The target is a virulence-associated protein from Nannocystis.

Target sequence: MSTIISRDIVAHDLRSALHGKLDPAKLDEACRKICATSTSYSANGSVASFIFYLQFQVNITTSGGKSFNGKAGGASTPGGGALYGDVYTDNLDLLYRATHSFQFTGTPVYFSLVFFDGSSNVLGTFQSGAVSIVSGIGGGTGSWS

Starting minibinder sequence: HRLRGMTRRELRRERLRFLRRLSRKIMAGDDEGLEEDNRRIERRFMLRVREEGRESGDYRAVFRRLLREAQEEFLEVLRELFGQ

The two are predicted to dock like this:
């Protein structure tokens, strides 16, 4: 079905990545939202890593679901693969409308995207199992269509 | 170009400049030359892996170390992506 990972781990890793970079109040709010959001939508997707440039797709698979396409800068092992997991959001329509940027983390245990609006407020996350050959961190921009 | 005896700090600073340039283009939606910029950064990274791997004899270990350094450096760039 989906790889379940503790959202505490996702929030911890987000804080480690963005501490001192994102406004502390926004980072605190982002972490709280990540841990508190219980509504999820089944999703799949893909990642392609060219080490410092990455491409992502996330498809919400429920009826009428939209697809996210994103481009990121980062530092990750090269390769690619499929992603299987869930999108967590309190407001799906807002996620679709307002997503501007995202942060990604890939580890041997999980792969995660955190979606932000243009003011760096968290709108939702995509949480997936690991893509075994893509591990790293980064961020970029993208949109749902 | 290496200025005779370029330090690890100088090479790191150069890498940060490339990462910032790439990231700024991504954030601005400026797709022109993005793939070429990435190929240039990737080529320079892999050349360094080959050079240091030849000296050390362990290409995989060099790749992993240099990638970890780049990951730490990219954390400094993330502010430009979210702190606007």
């Amino acid at each position: 079905m989906s790889t379940i990972i503790s959202r505490d781990i996702v929030a911890h890793d987000l804080r480690s990545a963005l501490h001192g970079k994102l406004d502390p109040a926004k980072l605190d709010e982002a972490c709280r939202k990540i841990c508190a959001t219980s509504t999820s939508y089944s999703a799949n997707g893909s990642v392609a890593s060219f080490i410092f440039y990455l491409q992502f797709q996330v498809n919400i698979t429920t009826s009428g679901g939209k697809s996210f396409n994103g481009k990121a800068g980062g530092a990750s092992t090269p390769g690619g693969g499929a992603l299987y997991g869930d999108v967590y959001t309190d407001n799906l329509d807002l996620l679709y409308r307002a997503t501007h940027s995202f942060q990604f983390t890939g580890t041997p245990v999980y792969f995660s995207l955190v979606f932000f609006d243009g003011s760096s407020n968290v709108l939702g996350t995509f949480q997936s199992g690991a893509v075994s050959i893509v591990s790293g961190i980064g961020g970029g921009t993208g949109s749902w269509s | 170009h290496r200025l005779r005896g370029m330090t690890r700090r100088e090479l790191r600073r150069e890498r940060l400049r490339f990462l910032r340039r790439l990231s700024r283009k991504i954030m601005a939606g400026d797709d022109e030359g993005l793939e070429e910029d990435n190929r240039r950064i990737e080529r320079r990274f892999m050349l360094r892996v080959r050079e240091e791997g030849r000296e050390s004899g362990d290409y995989r270990a060099v790749f992993r170390r240099l990638l970890r350094e780049a990951q730490e450096e990219f954390l400094e760039v993330l502010r430009e992506l979210f702190g606007q």

All the structures and binding effects described here are computed predictions, not laboratory measurements.

The first variant swaps L to N at position 78, in the binder's third helix, and computed binding is essentially unchanged. The leucine lies against target A17 and L18, whereas the asparagine hydrogen-bonds to target Q103. Nearby, binder L81 loses its contact with target G139. The polar gain may roughly offset the lost packing, and the starting design remains the baseline.

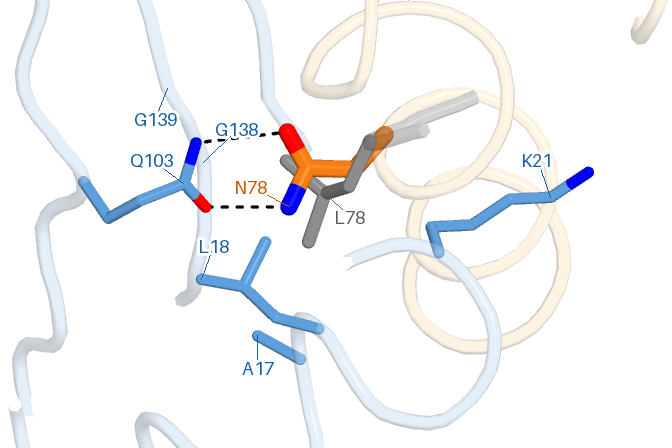
L to N at position 78 near target A17, L18 and Q103, with the old side chain in gray, the new one in orange and target residues in blue. Throughout, dashed lines are the polar contacts of just the one model drawn; the text counts only contacts that most of the models share.

A turn earlier in that helix, F to M at position 74 gives a predicted gain. The phenylalanine rests on target G73, G74 and G138, and methionine keeps those contacts while adding I137. Glycines leave the strand backbone exposed, and a flexible side chain may settle onto it better than a rigid ring. Binder R79 also picks up hydrogen bonds to the backbone of target S16 and A17. This variant becomes the baseline, so M74 carries forward.

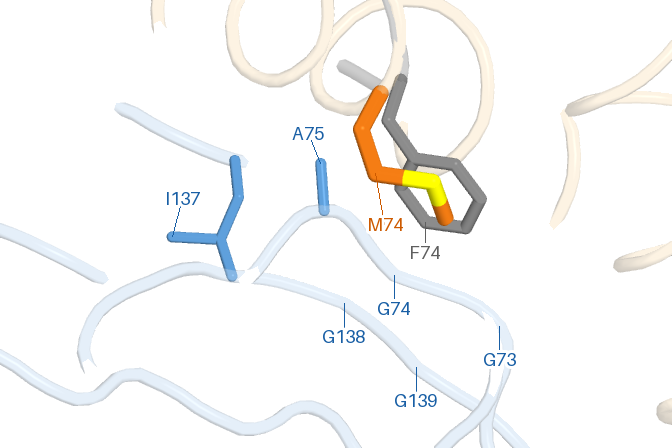
F to M at position 74, with target G73, G74, I137 and G138.

With L to S at position 78, computed binding goes down. In the new baseline the leucine sits on target G138. Serine gives that up for a hydrogen bond to target Q103, and binder M74 also comes away from G138. The bond apparently does not pay for leaving this patch less covered.

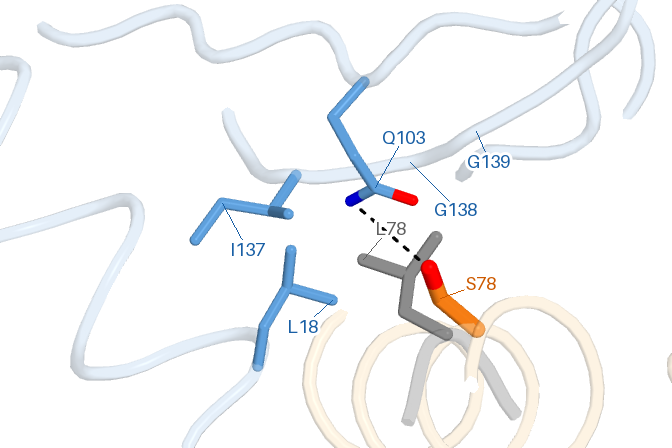
L to S at position 78, with target Q103, I137 and G138.

Swapping Q to A at position 71, also in the third helix, is computed to be unfavorable. The glutamine packs against target A75 and hydrogen-bonds to its backbone. Alanine cannot make that side-chain bond and only grazes target A75 and I137, which probably accounts for the loss.

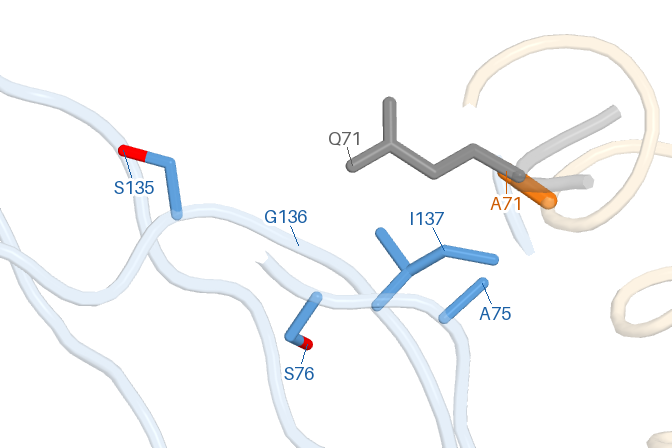
Q to A at position 71, with target A75, S76 and I137.

Near the binder's C-terminus, F to N at position 82 brings a large predicted loss. The ring nestles among target L18, S101 and F116, a largely nonpolar site, while asparagine merely brushes target K21. Losing the ring seems to unsettle other parts of the interface too, since binder I26 lets go of target Y53 and K71.

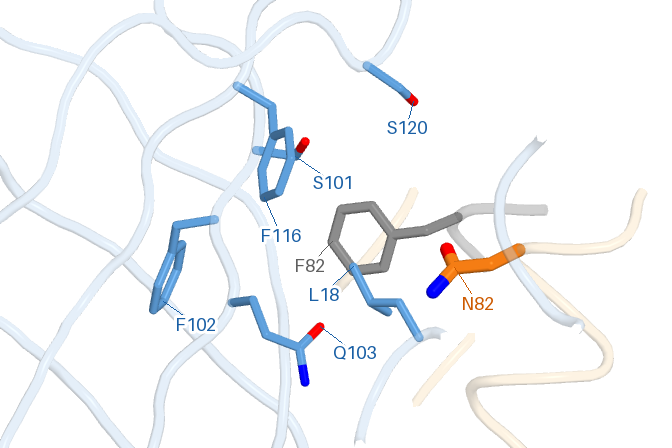
F to N at position 82, with target L18, S101 and F116.

In the second helix, the variant with F to D at position 45 is predicted to bind much more weakly. Both side chains touch target F52, but they offer it very different surfaces. Phenylalanine meets ring with ring, while aspartate brings a charge that is costly to shield from water. Binder R15 and F18 now contact that target ring as well, evidently without making up the difference.

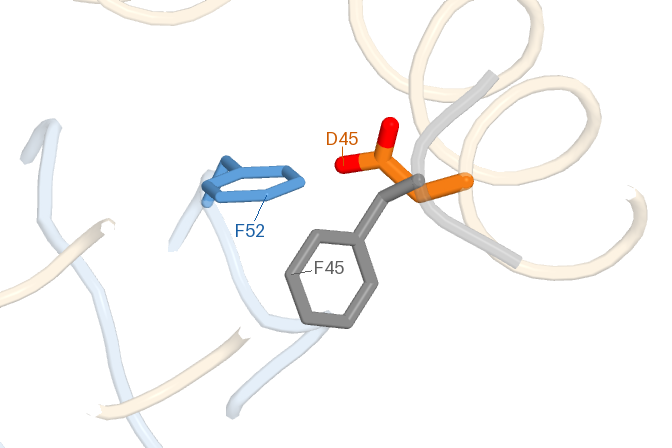
F to D at position 45, beside target F52.

Shortening E to D at position 42 makes no appreciable difference to predicted binding. The glutamate, in the second helix, leans on target I51, and aspartate keeps the charge but only skims target F50, I51 and F52. That packing therefore seems to contribute little. The baseline keeps E42.

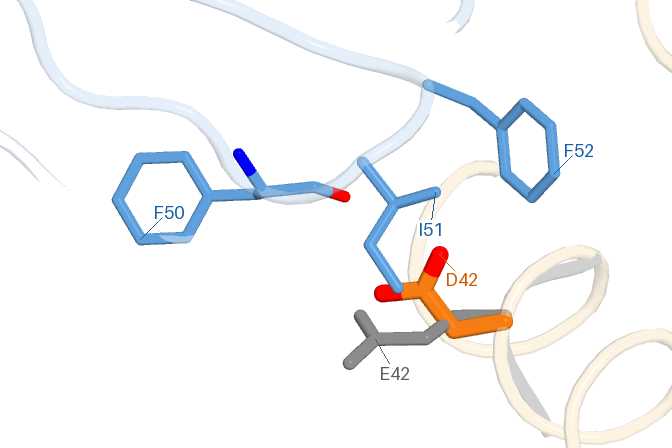
E to D at position 42, with target F50, I51 and F52.

For I to W at position 26, in the first helix, the predicted effect is strongly negative. Isoleucine fits against target Y53, K71 and A72, and its backbone hydrogen-bonds to target T141. Tryptophan retains A72 but shifts onto target G73, G139 and G140, and the backbone bond disappears. The indole is probably too bulky to let the helix sit as before, and binder M27 loses its contact with target G140.

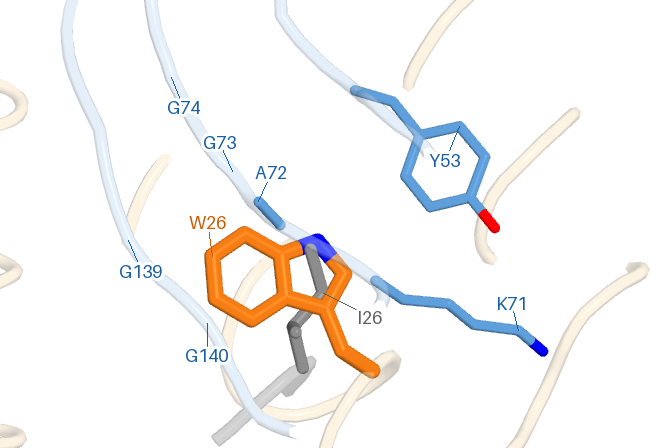
I to W at position 26, with target Y53, K71, A72, G73, G139 and G140.

The swap of L to N at position 78 returns, now alongside M74, and the result is a predicted loss. Asparagine touches target G138 as the leucine does, but it makes no hydrogen bond to target Q103 this time, and binder M74 loses target I137 and G138. Positions 74 and 78 appear to be coupled, so a swap tolerated beside phenylalanine can be costly beside methionine.

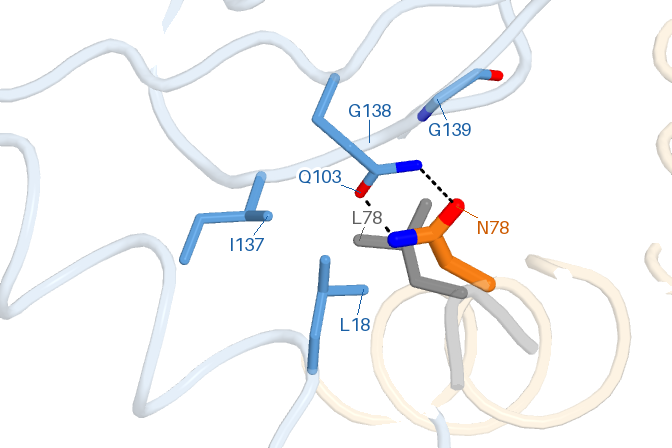
L to N at position 78, with target Q103, I137 and G138.

Computed binding drops sharply with F to N at position 45. Asparagine still contacts target F52, as the phenylalanine does, and unlike aspartate it is neutral. Charge alone therefore cannot explain both results at this position. The likelier common cause is the replacement of a broad nonpolar ring with a small polar group.

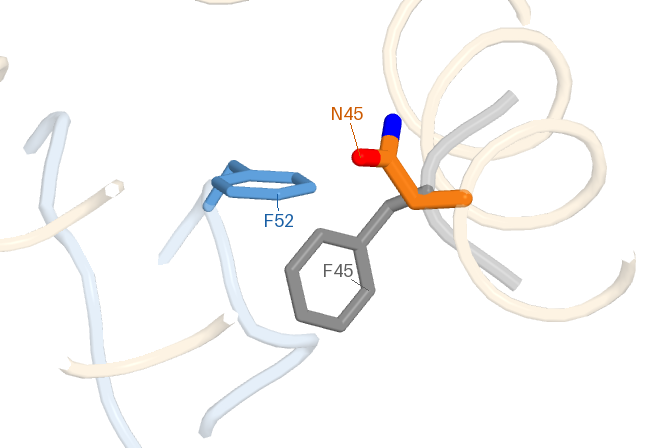
F to N at position 45, beside target F52.

The swap of F to M at position 82 is computed to be unfavorable. Methionine holds on to target F116, and its backbone hydrogen-bonds to target S120, but the ring's contacts with target L18 and S101 are gone. The penalty is smaller than with asparagine, suggesting that nonpolar character does part of the job and the ring's size and shape do the rest.

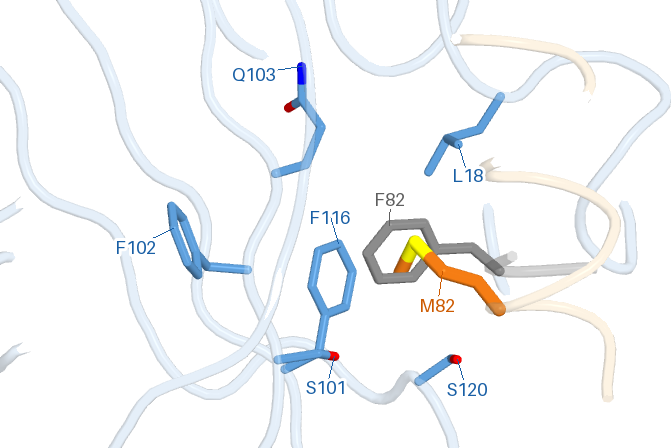
F to M at position 82, with target L18, S101, F116 and S120.

With Q to E at position 71, the binder is predicted to bind more weakly. Glutamate has nearly the same shape and still packs on target A75, but the hydrogen bond to that residue's backbone is lost. Glutamine's amide can donate to a backbone carbonyl, which a carboxylate cannot. Taken with the alanine variant, this points to the bond as the main value of Q71.

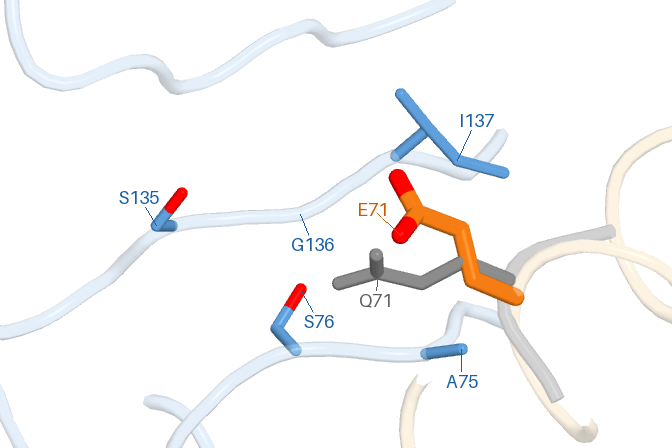
Q to E at position 71, with target A75, S76 and I137.

Back in the first helix, L to F at position 19 is computed to be strongly unfavorable. Either residue packs on target F52, so the direct contact does not explain the result. Binder M74 does lose target I137 and G138, which may mean that the larger ring crowds its neighbors and shifts the helices.

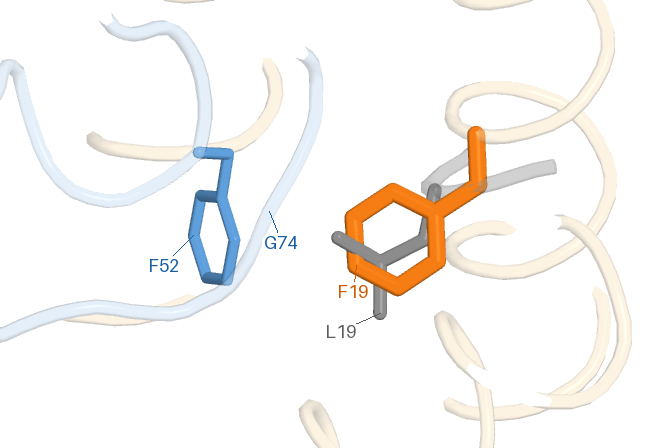
L to F at position 19, with target F52 and G74.

Computed binding goes up with R to Q at position 48, in the second helix. Neither residue makes a lasting contact with the target, so any effect is presumably indirect, perhaps through removing a charge from an arginine-rich helix. Along that helix, binder E35 gains contact with target Y53, and binder N38 packs on target F50 and hydrogen-bonds to its backbone. That bond also appears in several losing variants, however, and other contacts are lost, so the cause remains uncertain. Q48 joins M74 in the baseline.

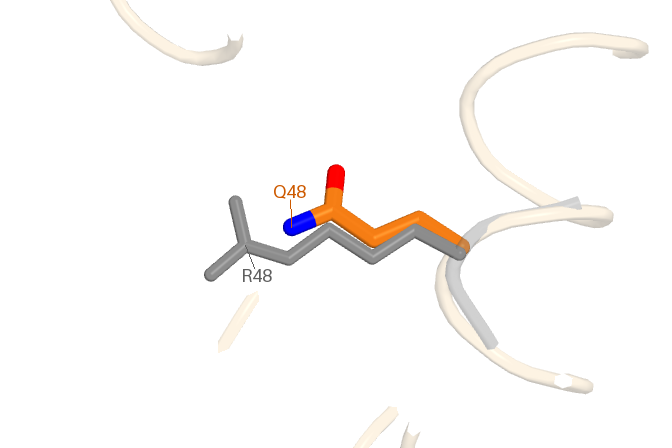
R to Q at position 48, with no target residue close enough to be drawn.

Against this baseline, L to Q at position 78 has a negative predicted effect. The leucine now packs on target Q103 and G138. Glutamine keeps G138 and hydrogen-bonds to Q103, yet binder M74 again slips off G138, and binder F82 loses a backbone hydrogen bond to target K26. As with serine, the new bond seems worth less than the packing it disturbs.

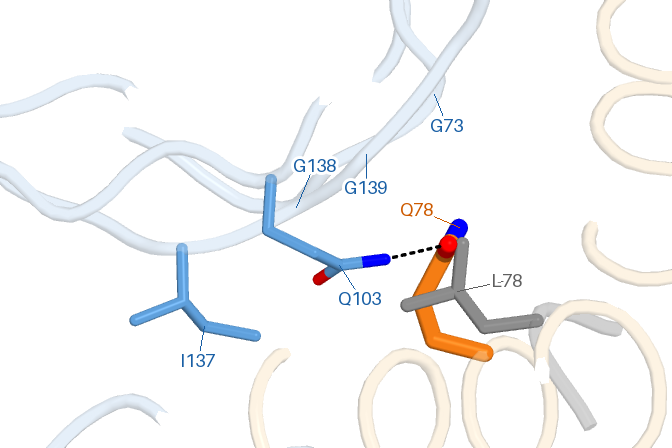
L to Q at position 78, with target Q103, I137 and G138.

A predicted loss follows from A to V at position 70, in the third helix. Alanine is only just within reach of target F52 and A75, and valine packs against both. Meanwhile binder L19 and N38 lose their packing on target F52, and binder M74 loses target I137. The added bulk seems to displace better contacts, and valine's branching is also less suited to a helix.

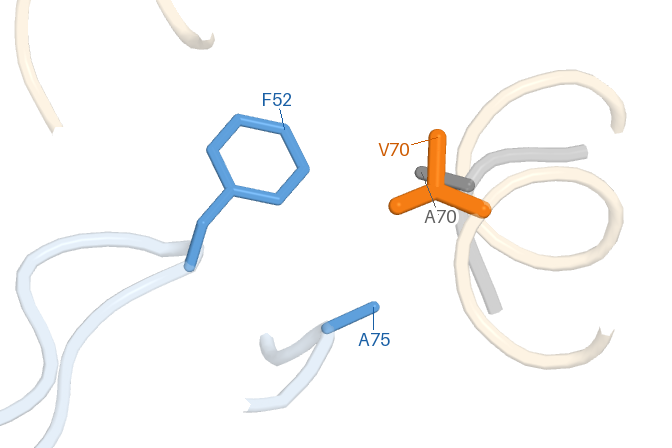
A to V at position 70, with target F52 and A75.

The variant with L to R at position 78 is predicted to bind far more weakly. Where leucine simply packs on target Q103 and G138, arginine hydrogen-bonds to Q103 and the backbone of target F102, and lies across G138 and G139. This looks like a richer interaction, but it probably means partly burying a charge with no acidic partner. Once more, binder M74 loses target G138.

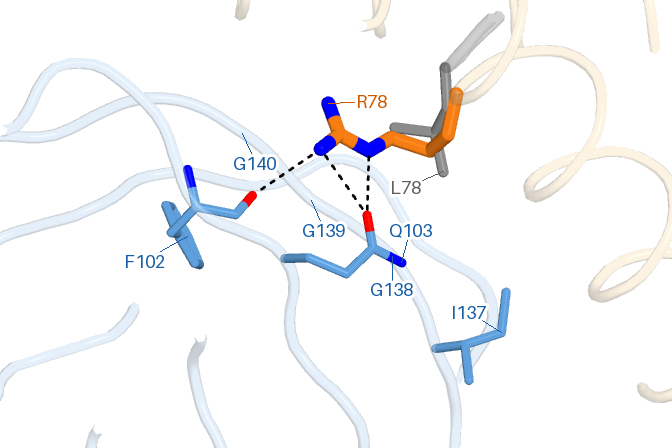
L to R at position 78, with target F102, Q103, G138 and G139.

The best design of the run carries F to M at position 74 and R to Q at position 48. Together they give a large predicted gain over the start, with a confidently modelled interface.

Final sequence: HRLRGMTRRELRRERLRFLRRLSRKIMAGDDEGLEEDNRRIERRFMLQVREEGRESGDYRAVFRRLLREAQEEMLEVLRELFGQ

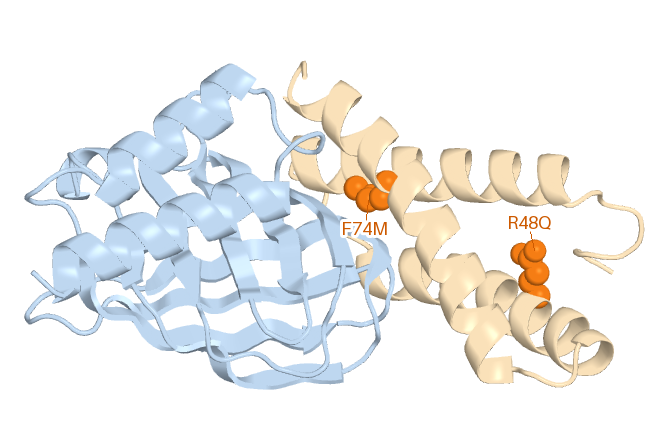
The final complex, with the target in pale blue, the binder in pale orange and the side chains that differ from the start as orange spheres.

The predictions favor a binder that covers this target's exposed aromatic rings and glycine-rich strands with closely fitted nonpolar side chains. Around target F52, they favor phenylalanine at binder position 45, leucine at 19 and a small alanine at 70. Isoleucine at binder position 26 suits target Y53, K71 and A72. Over the glycines around target I137, the preferred pairing is methionine at 74 with leucine at 78, and the site by target F116 is best filled by phenylalanine at 82.

Among polar residues, the predictions favor glutamine at binder position 71 for its bond to the backbone of target A75. The final model also has binder N38 bonding to the target backbone around F52 and binder D31 forming a salt bridge with target K71, though neither position is varied here. Binder position 42 accepts either acid, and glutamine is preferred to arginine at 48, away from the contact surface.

The changes to avoid, by these predictions, are small polar residues at binder positions 45 and 82, extra bulk at 19, 26 and 70, and polar or charged residues at 78 once M74 is in place. On this surface, a new hydrogen bond or contact is not enough to raise computed binding when the neighboring packing suffers.